# Ranking variants of a minibinder against a universal stress protein

The target was a universal stress protein from Coriobacteriales.

Target sequence: MNEGYSKIFVSLDGTEQQDFVLARAIRVAANNHAKLTCGHVIDSTALESAGAYPADLITGLETAFKESIAAQVDEARANPEIDDVEVIIRAGRIRETLKDEMLDVIQPDLVVCGARGLSSIKYALLGSISTFLLRNTECDILVVK

Starting binder sequence: NPPFESDYEKESVLDDGTPVELYFIKVPGTDKYRVVIVVDDGILLLRAKDPNKHDISKEDLERIVKLIR

The predicted pose of the binder on its target:
């Protein structure tokens, strides 16, 4: 049985609902005296399909995302119970980028994600991100509503 | 009844009176198993290495819920 988590990764989707997910991940990191990595994937395939030129647009989306979590990240970095706070943003296909560029590199022992779009908590296992995590990771997973 | 299939279901209560649901599931399309703890507004899916070990002691449940609350 796990005595505590040391490397927590929280997957954030850039919507307003991410505030609850991030707040929970920060609290869990403090309870565990863990390092917290906040990850976000910018879906560049949708931008490329729309004919968008990705360089300047991607930089703008990164800045907007960083601003959207800045207050919570600053709070977490000031919390002495949290080992470290890192923010990682990548562009690409969401699931492949999450796995290949974040999870496989970081090797977290807990992944935190949201249950967006589910009508019951039991249906969280059927959400696309949580289903992907269940199939592609070995670590514990916390799904927050 | 839940909309997913499970090999084991149990209801429990934390020391503070909070209800907890416990499930043992096989992840569809894989050979992976999870102990599922449903508490408050969240679901914790613990890695389960032993397909025959379904139980979590009350002490372990209390401790794990504290870690994720």
């Amino acid at each position: 049985m796990n005595e505590g988590y040391s490397k927590i990764f929280v997957s954030l989707d850039g919507t307003e609902q991410q505030d609850f997910v991030l707040a929970r991940a920060i609290r869990v990191a403090a309870n565990n005296h863990a390092k917290l990595t906040c990850g976000h994937v910018i879906d560049s395939t949708a931008l490329e399909s729309a004919g968008a030129y990705p360089a300047d647009l991607i930089t703008g989306l990164e800045t907007a995302f960083k601003e959207s979590i800045a207050a919570q990240v600053d709070e977490a970095r000031a919390n002495p119970e949290i080992d470290d706070v890192e923010v990682i943003i990548r562009a690409g296909r969401i699931r492949e980028t999450l796995k290949d560029e974040m999870l496989d590199v970081i090797q977290p022992d807990l992944v935190v994600c949201g249950a967006r779009g589910l009508s019951s908590i039991k249906y969280a296992l059927l959400g696309s991100i949580s289903t992907f995590l269940l199939r592609n990771t070995e670590c514990d997973i916390l799904v927050v509503k | 009844n839940p909309p997913f299939e499970s090999d084991y279901e149990k209801e429990s209560v934390l020391d503070d009176g909070t209800p907890v649901e416990l499930y043992f599931i096989k992840v569809p399309g894989t050979d992976k198993y999870r102990v599922v703890i449903v508490v408050d507004d969240g679901i914790l899916l613990l890695r389960a290495k032993d397909p025959n070990k379904h139980d979590i002691s009350k002490e372990d449940l209390e401790r794990i819920v504290k870690l994720i609350r």

Nothing was measured in a lab: the structures were predicted, and every effect was judged from the computed interface.

1. The first mutant combined Leu44Lys and Leu45Val in the binder's fourth strand, and predicted binding was greatly reduced. Both leucines had lightly touched the target strand around Ile141. Lys44 and Val45 also made only glancing contacts there, while binder Pro3 lost its packing against target Lys122 and Tyr123. A charge beside nonpolar target Ile141 and Leu142 may have been costly, but this pair alone could not assign the blame. The starting design was kept.

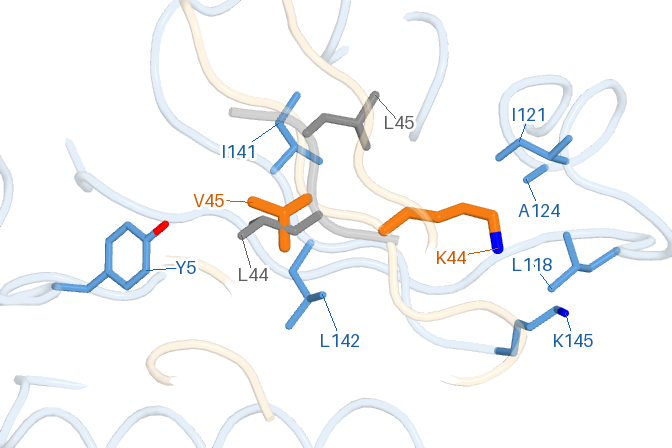
Leu44Lys and Leu45Val, with old side chains in gray, new ones in orange and target residues, including Ile121, Ile141 and Leu142, in blue. Each close-up shows one of several predicted models, with close polar atoms joined by dashes; the text counts only contacts that most of the models share.

2. Tyr23His and Ile25Val, in the binder's second strand, left predicted binding unchanged. His23 brushed target Lys122 as the tyrosine had, and Ile121 too, while the shorter Val25 gave up a faint contact with target Leu125. Neither original side chain had done much at the interface, which may explain the tolerance. Binder Pro3 again lost its packing, suggesting that this loss mattered little. Like every mutant that merely tied, this one was set aside.

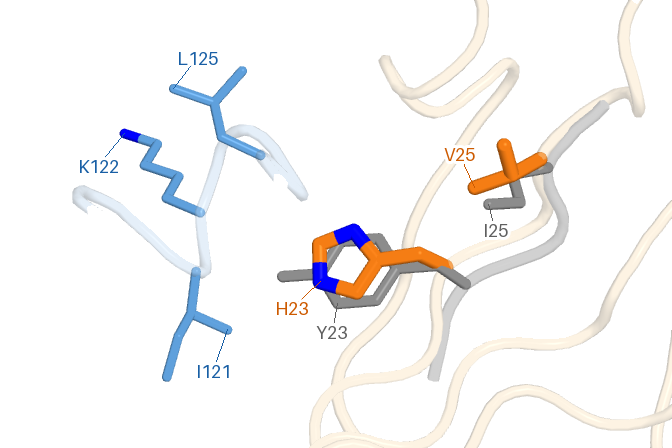
Tyr23His and Ile25Val beside target Ile121, Lys122 and Leu125.

3. With Arg47Asn in the fourth strand, the binder scored level with the starting design. The arginine had only grazed target Asp140. Asparagine rested against target Glu138 and hydrogen-bonded to its backbone, while its own backbone bonded to Asp140. Polar groups trade bonds with water for bonds with a partner, so the added contacts may have brought little net gain.

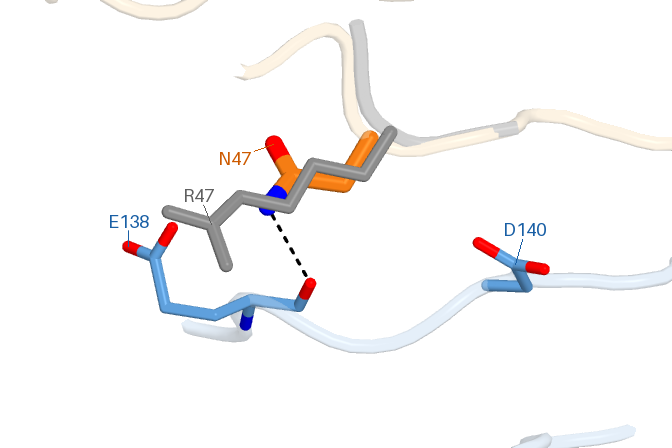
Arg47Asn with target Glu138 and Asp140.

4. Leu45Pro, in the same strand, was predicted to diminish binding and was dropped. The leucine's light contacts with target Asp140 and Ile141 disappeared, and the binder shifted on the target. New contacts from binder Phe4 to target Leu134 and from binder Arg34 to target Thr137 did not compensate. Proline lacks a backbone amide hydrogen and fits poorly in most strands, so it probably disturbed how this strand lay against the target.

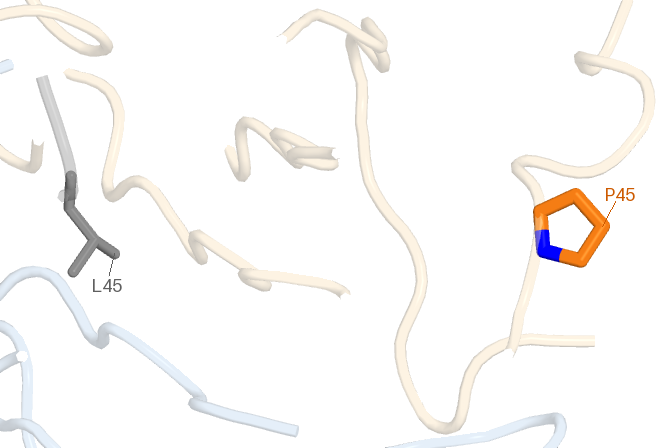
Leu45Pro, with the old binder laid onto the new pose and no target residue near enough to draw.

5. Predicted affinity held steady with Pro2Trp, in the binder's opening loop. Proline had leaned on target Lys122, and the larger tryptophan reached target Leu125 as well. Neighboring binder Pro3, however, came away from target Lys122 and Tyr123. The loop seemed to exchange one set of contacts for another.

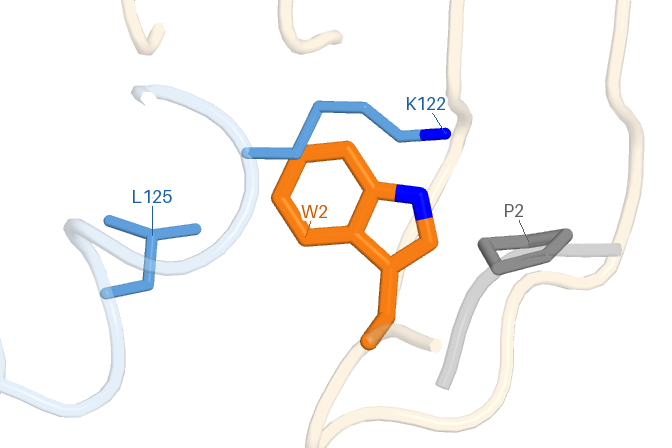
Pro2Trp near target Lys122 and Leu125, with the old binder laid onto the new pose.

6. Leu46Gln, back in the fourth strand, made no appreciable difference to predicted binding. Both side chains only skimmed target Asp140. Elsewhere, binder Arg47 gained packing against target Cys139 and binder Pro3 left target Tyr123. A polar residue was probably acceptable here because the leucine had buried little surface against the target.

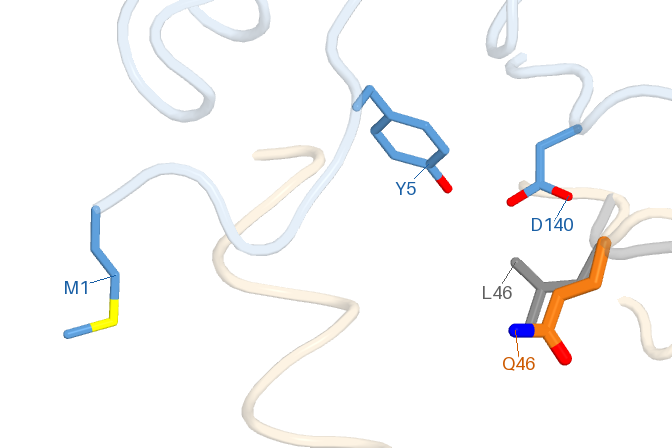
Leu46Gln with target Met1, Tyr5 and Asp140.

7. The next mutation was Val35Tyr in the binder's third strand, and predicted affinity rose sharply. Neither valine nor tyrosine kept a consistent contact with the target, so direct contacts did not explain the gain. Binder Arg47 did acquire a hydrogen bond to the backbone of target Glu138 and packing against target Cys139. The larger ring may have adjusted the binder's own structure and how it presented the adjacent strand, though that is an inference. This mutant became the best design so far, and Tyr35 was carried forward.

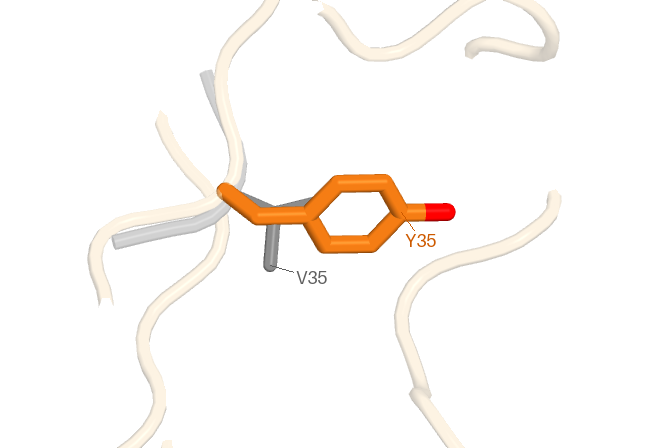
Val35Tyr, with no target residue close enough to be shown.

8. Arg63Glu, in the binder's helix, scored about the same as the best design so far. Arginine had lain against target Met1 and hydrogen-bonded to the backbone of target Asn2, whereas glutamate made no lasting contact. Chain ends are often mobile, which may be why these contacts with the target's first residues were dispensable.

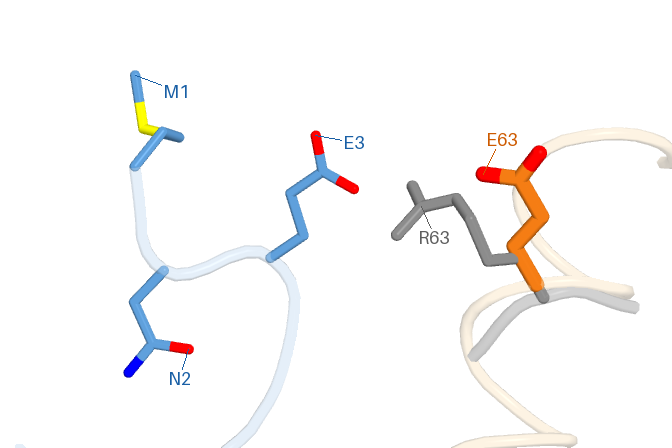
Arg63Glu beside target Met1, Asn2 and Glu3.

9. Pairing Phe4Val in the opening loop with Arg47Gln in the fourth strand left predicted binding unchanged. In the Tyr35 design, binder Phe4 had no stable target contact, and valine just reached target Leu126. Gln47 gave up the arginine's salt bridge to target Asp140 and its packing against target Glu138 and Cys139, but kept the backbone-mediated hydrogen bonds with Glu138 and Asp140. The salt bridge thus appeared inessential, although new contacts with target Met1 and Glu3 could have offset its loss.

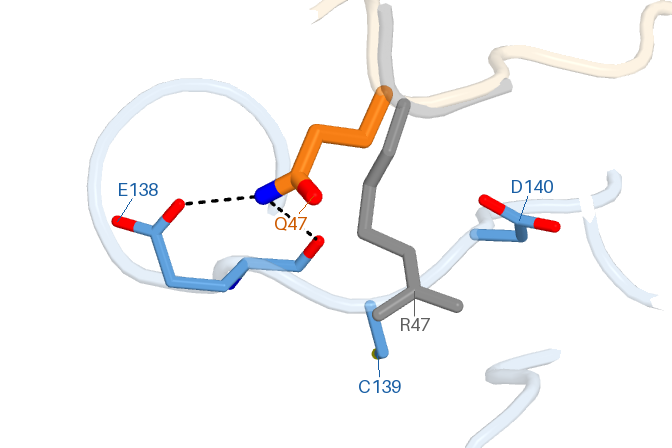
Arg47Gln with target Glu138, Cys139 and Asp140.

10. Asn1His, at the binder's very first residue, neither raised nor lowered predicted affinity. A slight contact with target Leu126 was replaced by an equally slight one with target Tyr123. A terminal residue so loosely engaged probably had little to gain or lose.

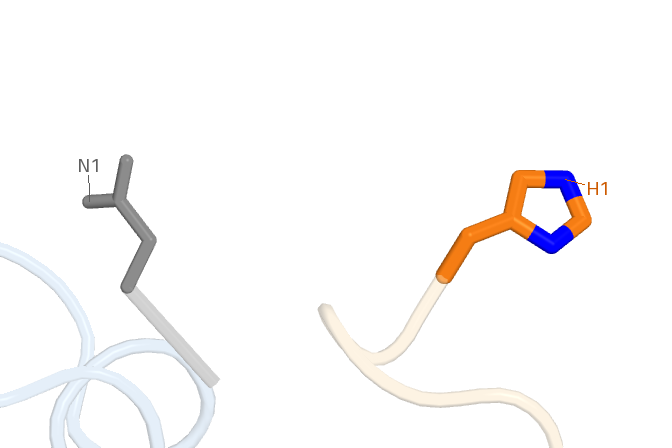
Asn1His, with the old binder superimposed on the new pose and no target residue within drawing range.

11. A mutant carrying Glu9Phe in the first strand and Arg47His in the fourth tied with the best design so far. Binder position 9 had no regular contact with the target in either form. His47 retained only the hydrogen bond from its backbone to target Asp140, and binder Ile56 picked up target Met1. Since the arginine's contacts with target Glu138 and Cys139 could go without evident cost, they were unlikely to be the whole reason for the Val35Tyr gain.

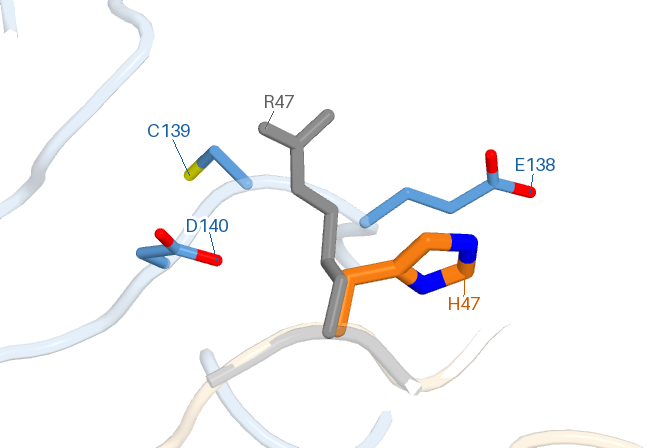
Arg47His alongside target Glu138, Cys139 and Asp140.

12. Predicted binding was also unchanged by Lys32Arg, in the loop before the binder's third strand. Lysine had hydrogen-bonded to the backbones of target Arg135 and Thr137 and formed a salt bridge with target Glu138. Arginine bonded to the backbones of target Leu134 and Arg135 and still lay against Glu138, without the salt bridge. Binder Pro28 lost its bond to target Arg135. Either positive side chain apparently suited this spot at the end of a target helix, where backbone carbonyls tend to be exposed.

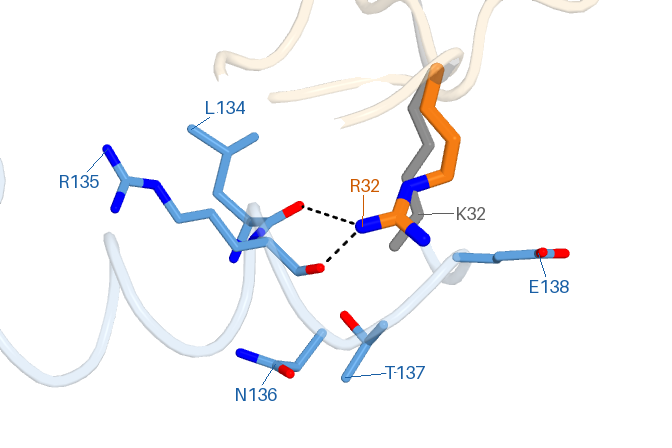
Lys32Arg with the target stretch from Leu134 to Glu138.

13. When Pro2Ser in the opening loop was combined with Leu44Lys in the fourth strand, predicted affinity fell steeply. Binder position 2 made no sustained target contact before or after. Position 44 lost its packing against target Leu142 and instead formed a backbone-to-backbone hydrogen bond with target Val143, while binder Lys32 and Arg47 lost some contacts around target Glu138. The lysine at 44 was the likelier cause, though it had again arrived with a second mutation. Neither was kept.

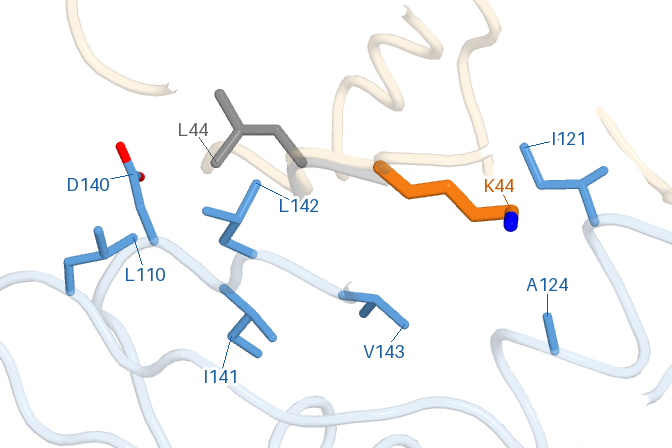
Leu44Lys among target residues including Leu110, Ile141, Leu142 and Val143.

14. Pro28Asp, in the loop after the binder's second strand, scored on a par with the best design so far. Both residues hydrogen-bonded to target Arg135 through their backbone, an interaction that needs no particular side chain. The added negative charge formed no salt bridge with that arginine.

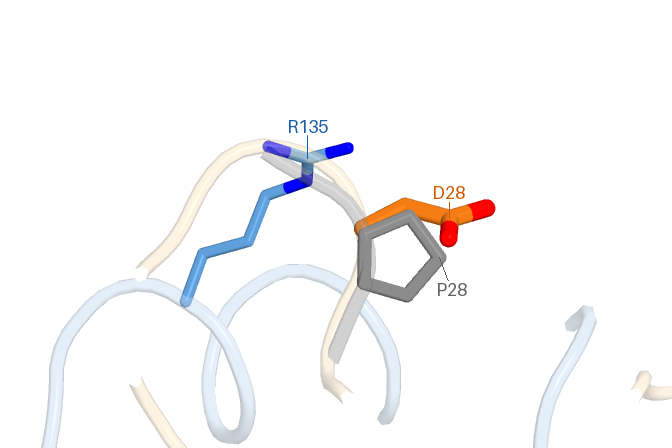
Pro28Asp next to target Arg135.

15. Leu44Lys on its own scored far below the best design so far and was rejected. Packing against target Leu142 again gave way to a backbone hydrogen bond with target Val143. Nearby, binder Asp41 lost its backbone pairing with target Lys145 and binder Ile43 came off target Ile121, losses that new contacts with target Asp140 and Arg24 did not make up for. The single mutation was therefore enough for a large predicted loss, plausibly because a charged group is costly to place against a hydrophobic strand.

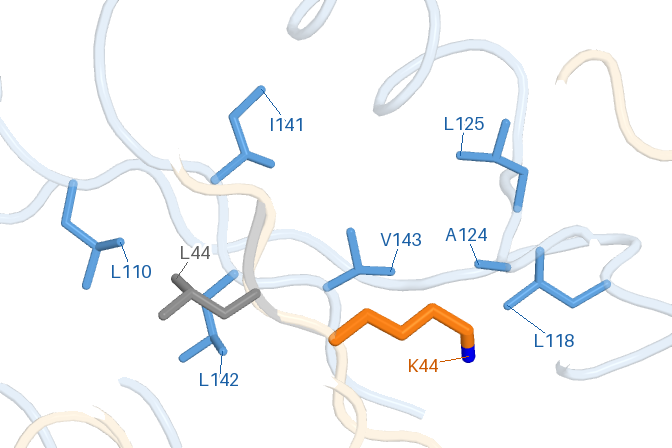
Leu44Lys with target residues including Leu110, Leu125, Leu142 and Val143.

16. Two loop mutations, Asn1Tyr and Ile56Leu, together left predicted affinity where it was. Binder Tyr1 lost the asparagine's marginal contact with target Leu126, and binder Leu56 gained a marginal one with target Met1. Binder Ile43 also settled against target Leu125. Both mutated positions seemed too peripheral for these swaps to matter.

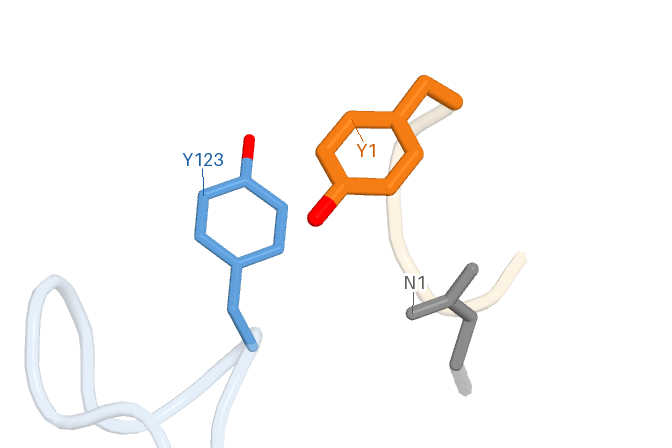
Asn1Tyr near target Tyr123, with the old binder laid onto the new pose.

17. Ile64Leu in the helix and Arg69Glu at the binder's last residue produced no clear change in predicted binding. Leu64 came just within reach of target Asn2. Position 69 bonded to target Arg27 through its backbone both before and after, which may explain why reversing its charge was tolerated. Meanwhile, binder Arg47 switched its salt bridge from target Asp140 to Glu138.

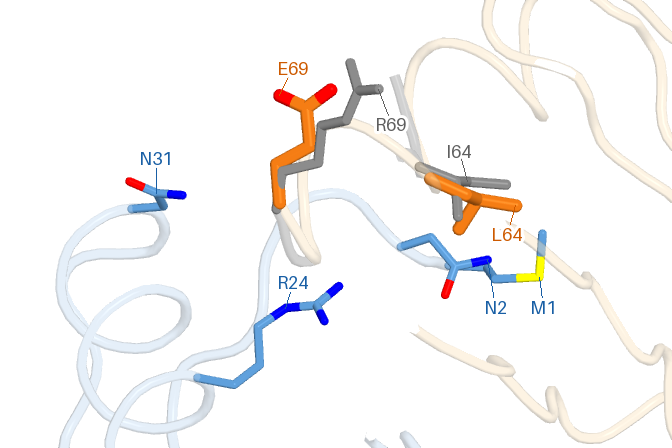
Arg69Glu and Ile64Leu with target Met1, Asn2, Arg24 and Asn31.

18. Gly42Leu and Leu46Met, both in the fourth strand, were predicted to boost binding, and both were kept. Glycine, with no side chain, had scarcely met target Arg24 and Val143, whereas leucine nestled against target Arg24, Leu142 and Val144. Met46 packed against target Asn2 and Asp140, which the old leucine had only brushed. Binder Ile43 gained contact with target Lys145, and the backbones of binder Lys66 and Arg69 bonded to target Asn31 and Arg24, respectively. Filling space beside a nonpolar patch is a plausible explanation, but neither mutation was tested alone, so the credit belongs to the pair.

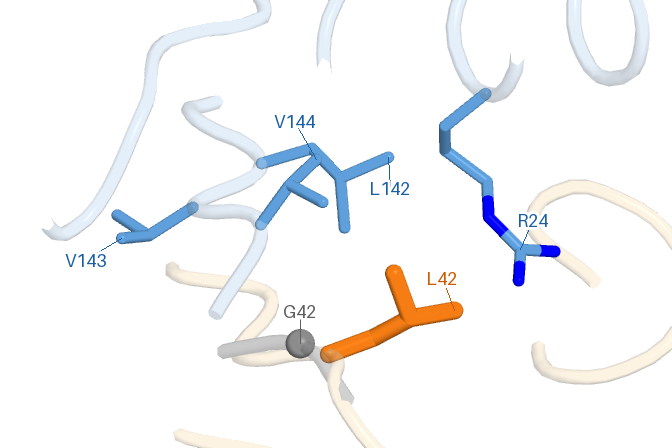
Gly42Leu with target Arg24, Leu142, Val143 and Val144.

The best design overall carried Val35Tyr, Gly42Leu and Leu46Met. Its predicted binding was greatly improved over the start, and its interface was modelled with confidence.

Final binder sequence: NPPFESDYEKESVLDDGTPVELYFIKVPGTDKYRYVIVVDDLILLMRAKDPNKHDISKEDLERIVKLIR

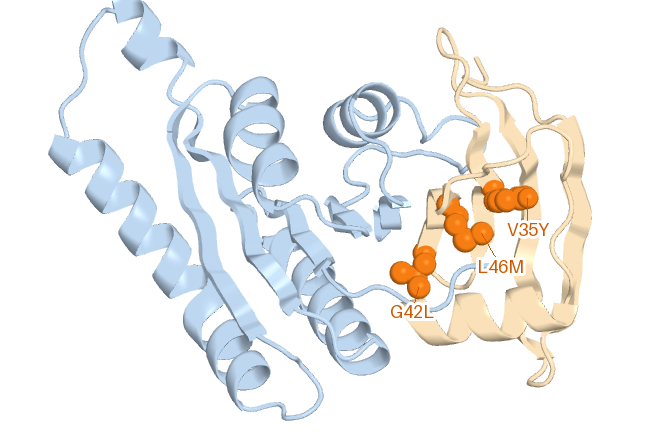
The whole final complex, with the target in pale blue, the binder in pale orange and the side chains that differ from the start as orange spheres.

Against this target, the predictions favored a binder strand paired with the target's last strand and lined with hydrophobic side chains. In the final model, binder Asp41, Ile43 and Leu45 made backbone hydrogen bonds with target Lys145, Val143 and Ile141, respectively. Binder Leu42, Leu44 and Ile68 gathered around target Leu142, while binder Leu45 covered target Leu125, Leu134 and Ile141. Polar support came from binder Lys32 and Arg34, which bonded to the target backbone between Leu134 and Cys139, and from a salt bridge between binder Asp41 and target Arg24. Binder positions 34, 41, 43 and 68 were never varied, so their roles rest on modelled contacts alone.

The preferred binder side chains were leucine at 44 and 45, leucine at 42 together with methionine at 46, and tyrosine at 35, despite its lack of direct target contact. Lysine and arginine served equally at 32, and position 47 accepted several polar residues. The swaps tried at the binder's termini, in its loops and in its helix made little difference. What the predictions argued against was lysine at 44 and proline at 45: they favored keeping the center of the pairing strand nonpolar and its backbone free to hydrogen-bond.